Mutating an antibody Fv against a CarD-like protein

The target was a CarD-like/TRCF RNAP-interacting domain-containing protein: MNIGDVIIYGRHGICKVTGLQDMSVDETTRPYYVLKPVYNTGATVYVSAVSDSKKTEIRKLLSTDEIFSLVKKMSGKNFIWNKDNRKRKELYSQIIADGNHTELINMIKTLQCHKKELKEVNKNNKLQISDEDFLKGAEKTLCEEFAYVLKINREEVMPFIFEHSF

The starting Fv was: VH: EVKLQQSGAELVMPGASVKMSCKASGYNFEKFYMHWVKQRPGQGLEWIGAIMPYNGGTSYNQKFKGKATLTVDESSSTAYMQLSSLTSEDSAVYYCARGVDLSFYWGQGTTLTVSS VL: DIVMTQSQKFMSTSVGDRVSVTCKASQNVGFFLAWYQQKPGQSPKALIYSIDKRASGVPDRFTGSGSGTDFTLTISNVQSEDLAKYFCQQYSGGSTTFGGGTKLEIK

Modelled complex:
């Protein structure tokens, strides 16, 4: 990881590496990378430069070609709702932790489809709070990365994905 | 704001070819499909095909393969459709359209009249 | 190809009425279903996308519903300016197709 890099850091999303700064923690001075989230201009995130425990949450952005290939591969898939709330929570938590784009997009499609089915039974039906939180988190993660790479607006990302993957 | 400005009406003879244009603005032209749709007087809408400007990839309704050719000029953000071997059945209004929020935003249409 | 069928070619109604335009897909299209209004001499205008979301500037009297293969556009409190042809559209399967349209006439 180098100063000037653009990376994804876990739940913080797309970040720019802006510097390296020594910080005193428990009377020990250690170097930290300074990260600036691209879509949260008031935030600063620090990652230890010498520890490996947080670096497993860092990954590279997809290229434009990789995004196009990814969405092409996803066409025509059927979405199956799992009624078991506990198993669904475990699955979605793991998908978000892994950051696998195919699984994230499939999760979003499944949740959106189920949300529509609930409203067909009764207009006031809503996703469970945990499912809505998973949907919003997954959409935020994908929208930031894809908008940055494709140079489109964040609100255009989900339409882009659905148009190209169906 | 998205805008699709189509070229003017065309009057052509049977057997000729015509190339019409659709100039786009207000979005990243090369990242979204440009679609073309035919509507004969008093008829429904027929999808002709689409082109992805990023890579030039095309998808055609089988009915229009060999009739329509879709191209783009990325530098001018302009999509083109050429129709060949024109007959009276090709007389129609032709629309370009771009996907916005999982629906189409339509150009104003280009009227093509094929008459002897 | 996914065939979109609008079995009602014409509907006649009066100002203030409630009408429903139906659309049936030959296979499951998920939530990639849109509705368009085309007034005489004009290009189509989006009314509804993703089954039930109104496009910008569309009055609340237009509502969409349905799932899978069966979809409905409902117009409550019909106004004289609603004289138009109404089309459904699907995106699933890597292409797009349109219903044949339903012409709404106002008495």
């Amino acid at each position: 990881m180098n100063i000037g890099d653009v990376i994804i850091y876990g739940r913080h999303g797309i970040c720019k590496v802006t510097g390296l700064q020594d910080m005193s923690v428990d009377e020990t001075t250690r170097p930290y990378y300074v990260l600036k989230p691209v879509y949260n201009t008031g935030a600063t995130v620090y990652v230890s430069a010498v520890s490996d425990s947080k670096k497993t949450e860092i990954r590279k952005l997809l290229s434009t070609d990789e995004i196009f290939s990814l969405v092409k591969k996803m066409s025509g898939k059927n979405f199956i709702w799992n009624k078991d709330n506990r198993k669904r929570k475990e699955l979605y938590s793991q998908i978000i932790a892994d950051g696998n784009h195919t699984e994230l997009i499939n999760m979003i499609k499944t949740l959106q489809c189920h949300k529509k089915e609930l409203k067909e039974v009764n207009k006031n039906n809503k996703l469970q709070i945990s499912d809505e939180d998973f949907l919003k988190g997954a959409e935020k993660t994908l929208c930031e990365e894809f908008a940055y790479v494709l140079k489109i607006n964040r609100e255009e990302v989900m339409p882009f994905i659905f148009e190209h993957s169906f | 704001e998205v805008k699709l400005q189509q070229s003017g009406a065309e009057l052509v003879m049977p057997g000729a070819s015509v190339k019409m244009s659709c100039k786009a603005s207000g979005y990243n032209f090369e990242k979204f499909y440009m679609h073309w749709v035919k509507q004969r007087p008093g008829q429904g809408l027929e999808w002709i095909g689409a082109i992805m400007p990023y890579n030039g990839g095309t998808s055609y309704n089988q009915k229009f393969k060999g009739k329509a050719t879709l191209t783009v000029d990325e530098s001018s953000s302009t999509a083109y459709m050429q129709l060949s071997s024109l007959t009276s059945e090709d007389s129609a209004v032709y629309y370009c359209a771009r996907g916005v929020d999982l629906s189409f935003y339509w150009g104003q249409g280009t009227t093509l009249t094929v008459s002897s | 190809d996914i065939v979109m069928t609008q079995s009602q070619k014409f509907m006649s109604t009066s100002v203030g009425d409630r009408v429903s335009v139906t659309c049936k897909a030959s296979q499951n299209v998920g939530f990639f279903l849109a509705w368009y209004q085309q007034k005489p001499g004009q290009s189509p205008k989006a009314l509804i996308y993703s089954i039930d979301k109104r496009a910008s500037g569309v009055p609340d009297r237009f509502t969409g519903s349905g799932s899978g293969t069966d979809f409905t556009l409902t117009i409550s409190n019909v106004q004289s300016e609603d004289l138009a042809k109404y089309f459904c559209q699907q995106y699933s399967g890597g292409s797009t197709t349109f219903g044949g349209g339903t012409k709404l006439e106002i008495k």

All structures and outcomes here were predicted by computation, and none was measured. Numbering runs sequentially along each chain, not by an antibody scheme. Binder residues are marked VH or VL, and unmarked residues belong to the target.

The site was mostly helical. VH covered a hydrophobic stretch comprising Phe68, Leu150, Ile152, Pro159 and Phe160, along with the acidic Asp65, Glu156 and Glu163. VL lay over Phe162 and Phe166 and reached the helix bearing Cys113, Lys116 and Glu120. Each design was made from, and compared with, the best sequence so far, here called the parent sequence.

The first design combined VH Tyr27→Phe and VH Phe32→Leu, and its predicted affinity sank far below that of the parent sequence. In CDR-H1, VH Tyr27 had made no consistent target contact, whereas VH Phe32 had rested against Ile152, Glu156 and Phe160. The variant could not be placed reliably. Leucine may have filled that patch less well than a ring, though a change in loop shape from the other mutation was also possible.

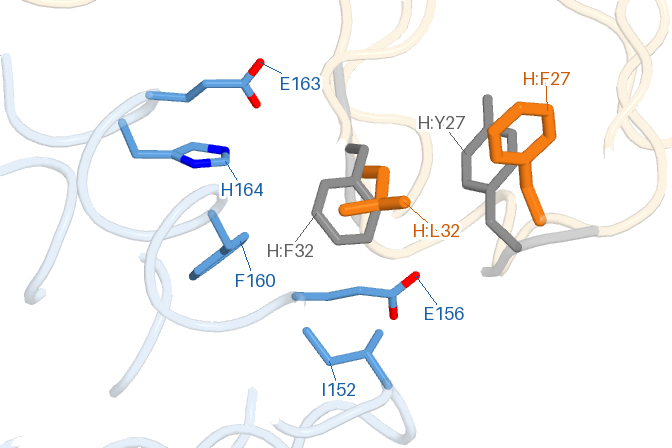
VH Phe32→Leu and VH Tyr27→Phe near Ile152, Glu156 and Phe160, with old side chains gray, new ones orange and target residues blue. Only one of the repeated predictions is pictured each time, with dashes for its possible hydrogen bonds; the text goes by what most predictions agree on, which may be fewer bonds.

VH Lys31→Thr with VH Gly99→His was predicted to be affinity-reducing. The shorter threonine still touched Leu150 and Ile152, but lost the lysine's packing against Phe68 and its hydrogen bond to the Leu150 backbone. In CDR-H3, the histidine hydrogen-bonded to Glu163, which glycine had only grazed, while VL Phe31 lost contact with Cys113. The new bond apparently did not cover the losses.

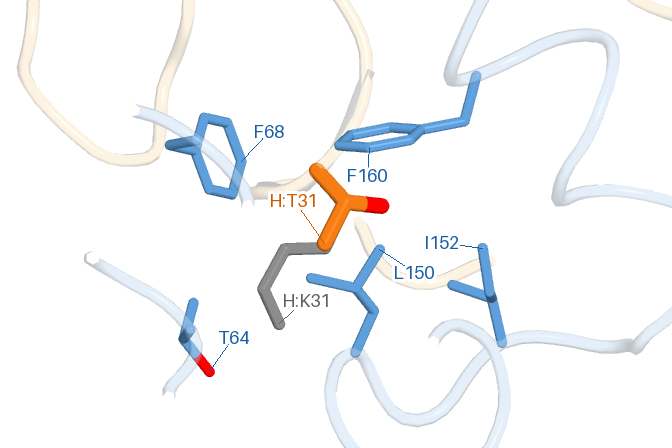
VH Lys31→Thr beside Phe68, Leu150 and Ile152.

My read on VH Tyr54→His with VL Gly93→Trp was a large loss in predicted affinity. The CDR-H2 tyrosine had lain against Thr64, Asp65 and Phe68 and hydrogen-bonded to Asp65, while the CDR-L3 glycine had just brushed Phe166. No trustworthy pose emerged. Histidine could have lacked the reach, or tryptophan the room.

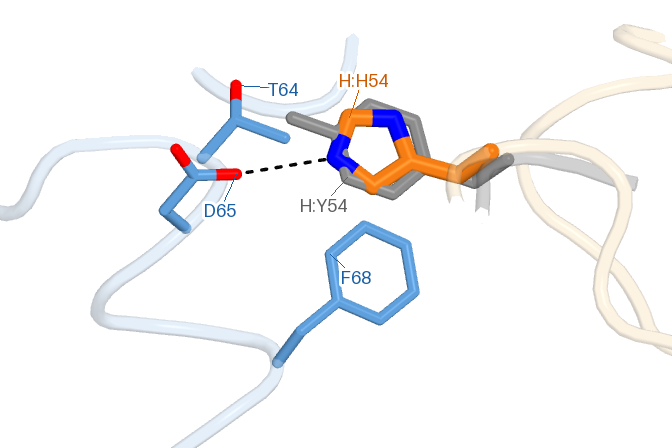
VH Tyr54→His beside Thr64, Asp65 and Phe68.

With VH Tyr54→Asn and VL Phe32→Trp, recognition of the target was expected to deteriorate sharply. Asparagine removed the ring that had met Phe68, and tryptophan enlarged a CDR-L1 side chain already seated against Phe162 and Phe166. Lost packing and crowding were both plausible, but the complex was too uncertain to distinguish them.

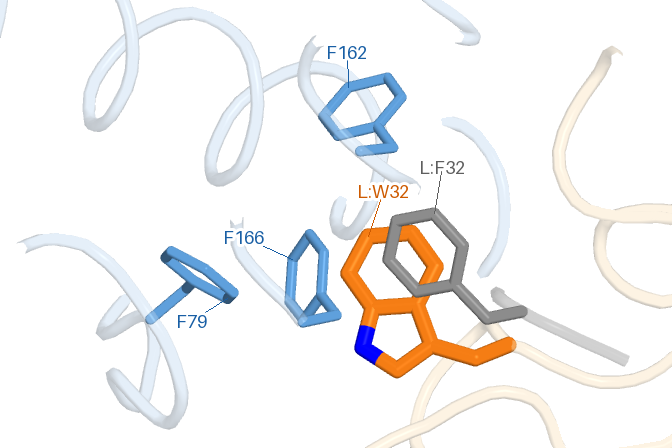
VL Phe32→Trp, overlaid on the parent's pose, near Phe79, Phe162 and Phe166.

The binder with VH Leu102→Ile and VL Gly94→Asp was modelled as a far weaker hit than the parent sequence. The CDR-H3 leucine had contacted Pro159 and Phe162, and the CDR-L3 glycine had shared a main-chain hydrogen bond with Phe166. The new contacts could not be assigned. Isoleucine's branching may have fitted poorly, or aspartate may have disfavored a backbone shape that glycine allowed.

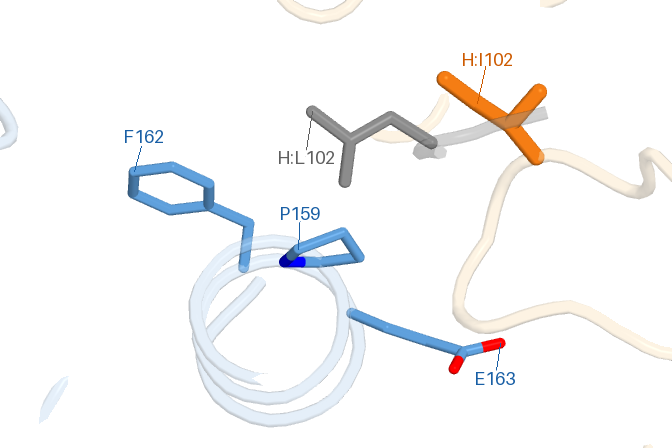
VH Leu102→Ile, overlaid on the parent's pose, near Pro159, Phe162 and Glu163.

For VH Phe32→Asp with VH Tyr33→Lys, computed affinity fell far below that of the parent sequence. These neighboring rings had covered Ile152, Glu156 and Phe160 on one side and Glu163 and His164 on the other. The design found no dependable pose. Lysine might in principle have paired with Glu163, but losing both rings and putting an acid near Glu156 probably cost more.

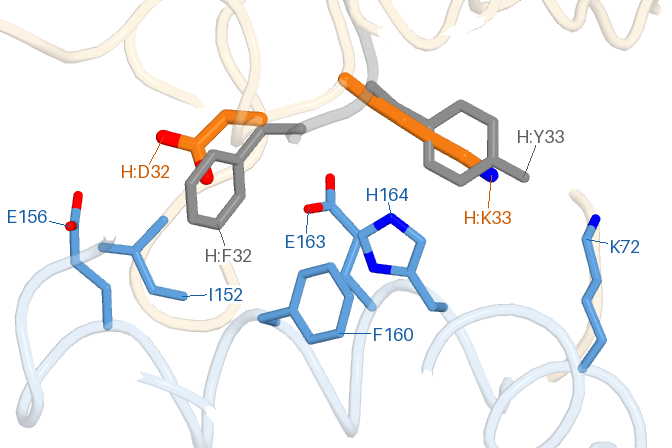
VH Tyr33→Lys and VH Phe32→Asp, overlaid on the parent's pose, near Ile152, Glu156, Phe160, Glu163 and His164.

The prediction for VH Asn55→Asp with VL Lys53→Asp was affinity-enhancing. In CDR-H2, the asparagine had made no lasting contact, and its replacement formed a salt bridge with Lys72. In CDR-L2, VL Lys53 had sat near the equally positive Lys116, and reversing its charge turned that encounter into a salt bridge. Better charge matching was the likely explanation, although neither mutation was tested alone. Both entered the parent sequence.

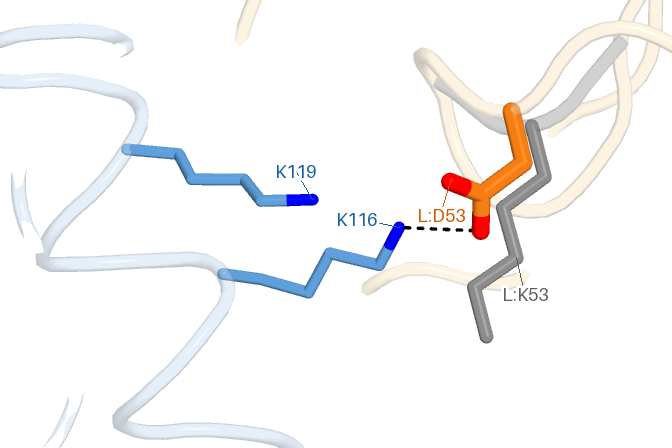
VL Lys53→Asp beside Lys116 and Lys119.

I read VH Leu102→Ile with VL Phe31→Trp as a loss in modelled affinity. The isoleucine gave up leucine's contact with Phe162 and found no steady substitute. In CDR-L1, the tryptophan kept Lys116 but exchanged Cys113 for Glu117 and Glu120. Both changes gave up hydrophobic partners, which may have accounted for the decline.

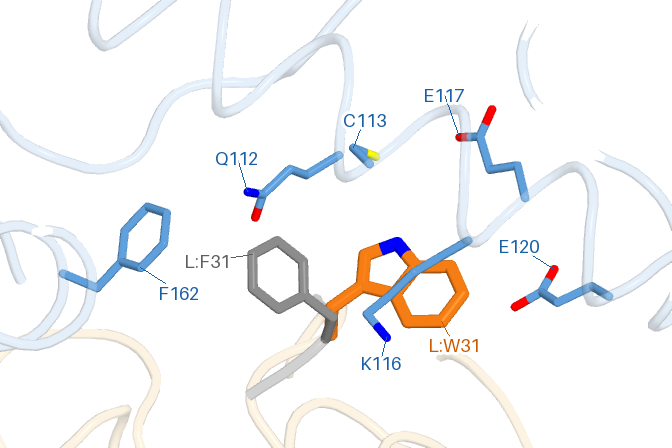
VL Phe31→Trp among Cys113, Lys116, Glu117 and Glu120.

With VH Gly99→Ser and VL Tyr91→Asp, recognition was predicted to deteriorate. Serine gained a hydrogen bond to Glu163, but the CDR-L3 tyrosine had already bonded to that carboxylate while leaning on Phe166, and aspartate did neither. A small donor was probably poor compensation for the ring, and an acid was an unlikely neighbor for Glu163.

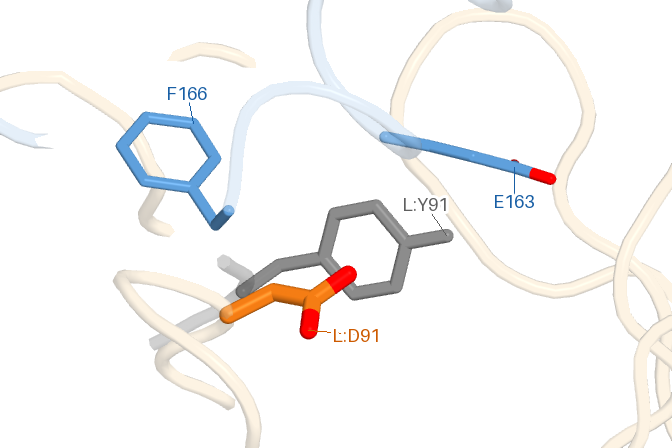
VL Tyr91→Asp near Glu163 and Phe166.

The design carrying VH Tyr54→Arg and VH Leu102→Phe was a weaker predicted hit than the parent sequence. Arginine retained the packing against Thr64 and Phe68 and made a salt bridge with Asp65, while phenylalanine reached beyond Phe162 to Met158 and Pro159. VH Tyr33 gained a backbone hydrogen bond to Glu163, and VH Met52 came away from Phe68. These mostly favorable-looking contacts did not explain the result.

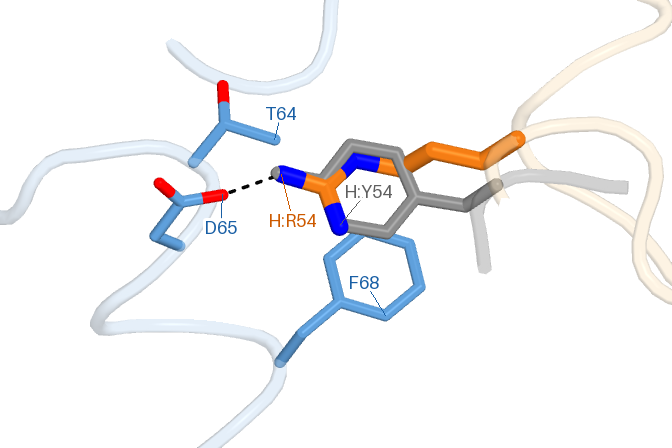
VH Tyr54→Arg beside Thr64, Asp65 and Phe68.

With VH Phe32→Leu and VL Ser50→Asp, expected affinity dropped far below that of the parent sequence. The CDR-L2 serine had made a backbone hydrogen bond to Lys116, and the phenylalanine had still covered Ile152, Glu156 and Phe160. No credible complex was obtained. Every design so far that removed VH Phe32 had fared this way, suggesting that its ring mattered, though it was never mutated alone.

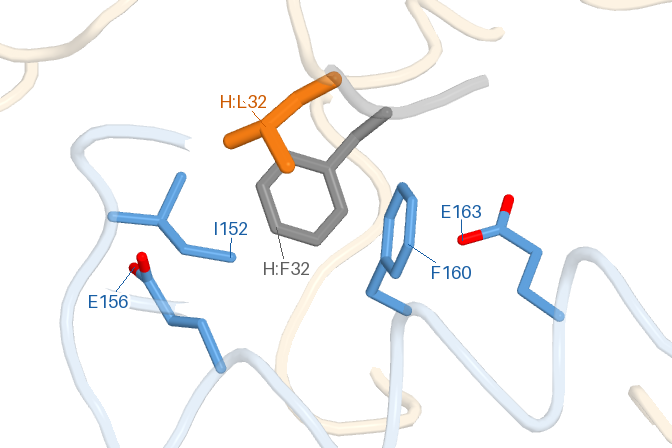
VH Phe32→Leu beside Ile152, Glu156 and Phe160.

VH Lys31→Phe with VH Tyr54→Arg was computed to be strongly affinity-reducing. Both original residues had touched Phe68, with the lysine also bonding to the Leu150 backbone and the tyrosine to Asp65. The variant's placement was unreliable. Since VH Arg54 had allowed a defined pose earlier, I suspected the phenylalanine, whose side chain could not donate that hydrogen bond.

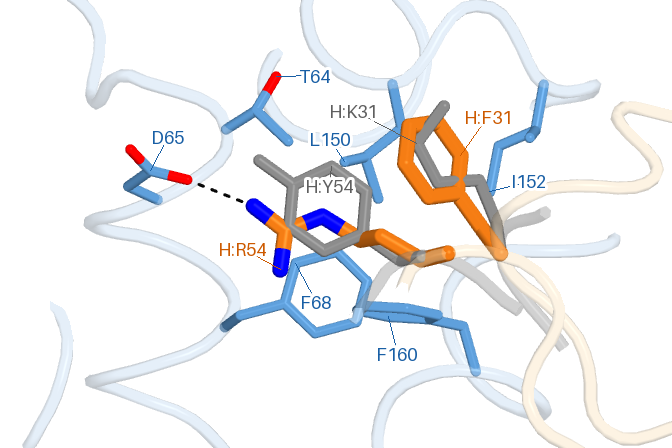
VH Lys31→Phe and VH Tyr54→Arg near Asp65, Phe68, Leu150 and Ile152.

My read on VH Met52→Leu with VH Gly99→Ile was a gain in predicted affinity. In CDR-H2, leucine kept Phe68 and released His164, while the isoleucine, like glycine, only skimmed Glu163. Around them, VH Val100 and VH Asp101 settled against Pro159, VH Tyr33 gained a backbone hydrogen bond to Glu163, and VL Phe32 lost Phe166. The mutated residues' own contacts explained little, but replacing glycine may have reshaped or stiffened CDR-H3. Both mutations were carried forward.

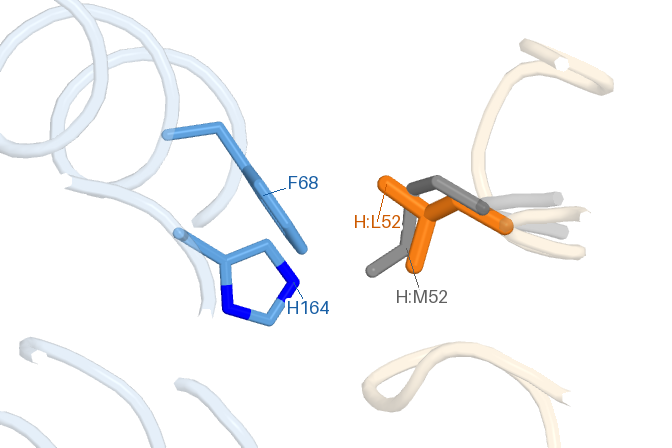
VH Met52→Leu beside Phe68 and His164.

With VH Phe104→Trp and VL Gly30→Tyr, recognition was expected to improve. Neither original residue had held a steady target contact. The new CDR-L1 tyrosine lay against Phe79 and Cys113, while the CDR-H3 tryptophan only just reached Glu163. VH His35 now hydrogen-bonded to Glu163 and VH Ile99 packed against Pro159 and Glu163, as the recent gains at VH Tyr33, VH Val100 and VH Asp101 disappeared. The added hydrophobic cover, the repacking or both could have helped. This design became the parent sequence.

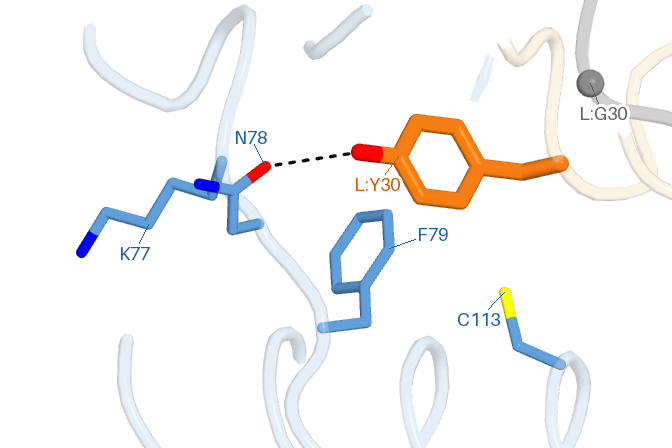
VL Gly30→Tyr near Lys77, Asn78, Phe79 and Cys113.

The binder with VH Asn28→Ile and VL Phe31→Gln was predicted to be a far weaker hit than the parent sequence. The CDR-H1 asparagine had hydrogen-bonded to the backbone of Leu150 and Lys151 and touched Ile152, and the phenylalanine had contacted Gln112, Cys113, Lys116 and Phe162. The Fv now took a different pose, with the isoleucine unengaged and the glutamine against Lys87, bonded to its backbone. Losing a hold in each chain probably undermined the original arrangement.

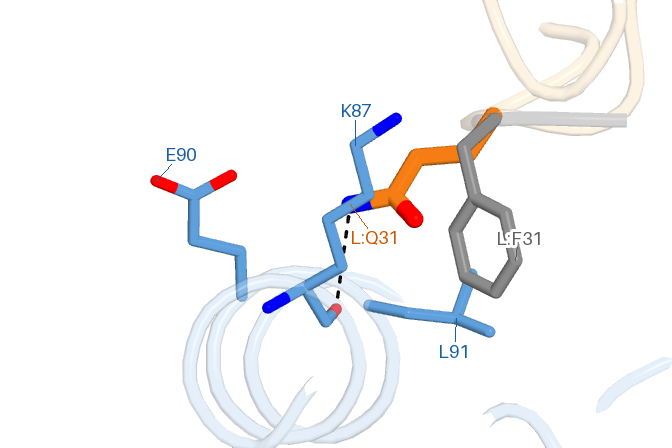
VL Phe31→Gln, with the parent overlaid on the new pose, near Lys87, Glu90 and Leu91.

The best design overall carried VH Met52→Leu, VH Asn55→Asp, VH Gly99→Ile, VH Phe104→Trp, VL Gly30→Tyr and VL Lys53→Asp. It was predicted to be far better than the starting Fv, with a confidently modelled interface.

Its sequence was: VH: EVKLQQSGAELVMPGASVKMSCKASGYNFEKFYMHWVKQRPGQGLEWIGAILPYDGGTSYNQKFKGKATLTVDESSSTAYMQLSSLTSEDSAVYYCARIVDLSWYWGQGTTLTVSS VL: DIVMTQSQKFMSTSVGDRVSVTCKASQNVYFFLAWYQQKPGQSPKALIYSIDDRASGVPDRFTGSGSGTDFTLTISNVQSEDLAKYFCQQYSGGSTTFGGGTKLEIK

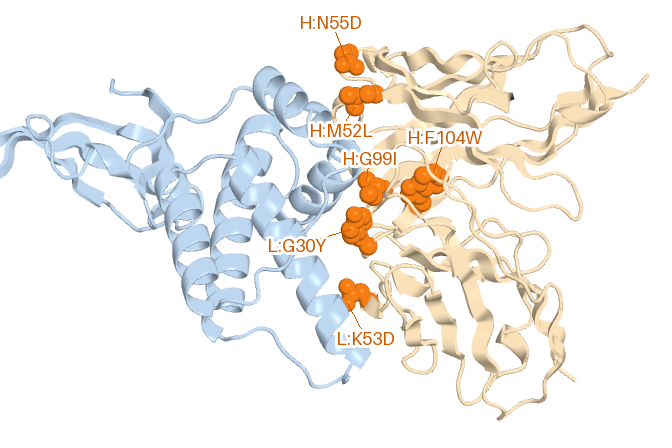
The whole final complex, with the target pale blue, the binder pale orange and side chains that differ from the start as orange spheres.

The predictions favored a binder that covered this target's hydrophobic patches and met its lysines with acids. The packing came from aromatic rings at VH 32, 33 and 54 and VL 30, 31 and 32, with leucines at VH 52 and 102 and isoleucine at VH 99. Aspartate at VH 55 suited Lys72, and aspartates at VL 52 and 53 suited the Lys116 and Lys119 patch. The best design also kept VH Asn28 and VH Lys31 as donors to the backbone around Leu150, VH His35 against Glu163, and VH Arg98 paired with Glu156.

Because mutations came in pairs, the advice for any one position remained an inference. The predictions disfavored designs that replaced VH Phe32 or VH Tyr54, removed the CDR-H1 donors or VL Tyr91, or reshaped well-seated residues such as VH Leu102, VL Phe31 and VL Phe32. They favored keeping those anchors, avoiding a positive charge beside Lys116, and adding complementary charge or packing at positions that had been contributing little.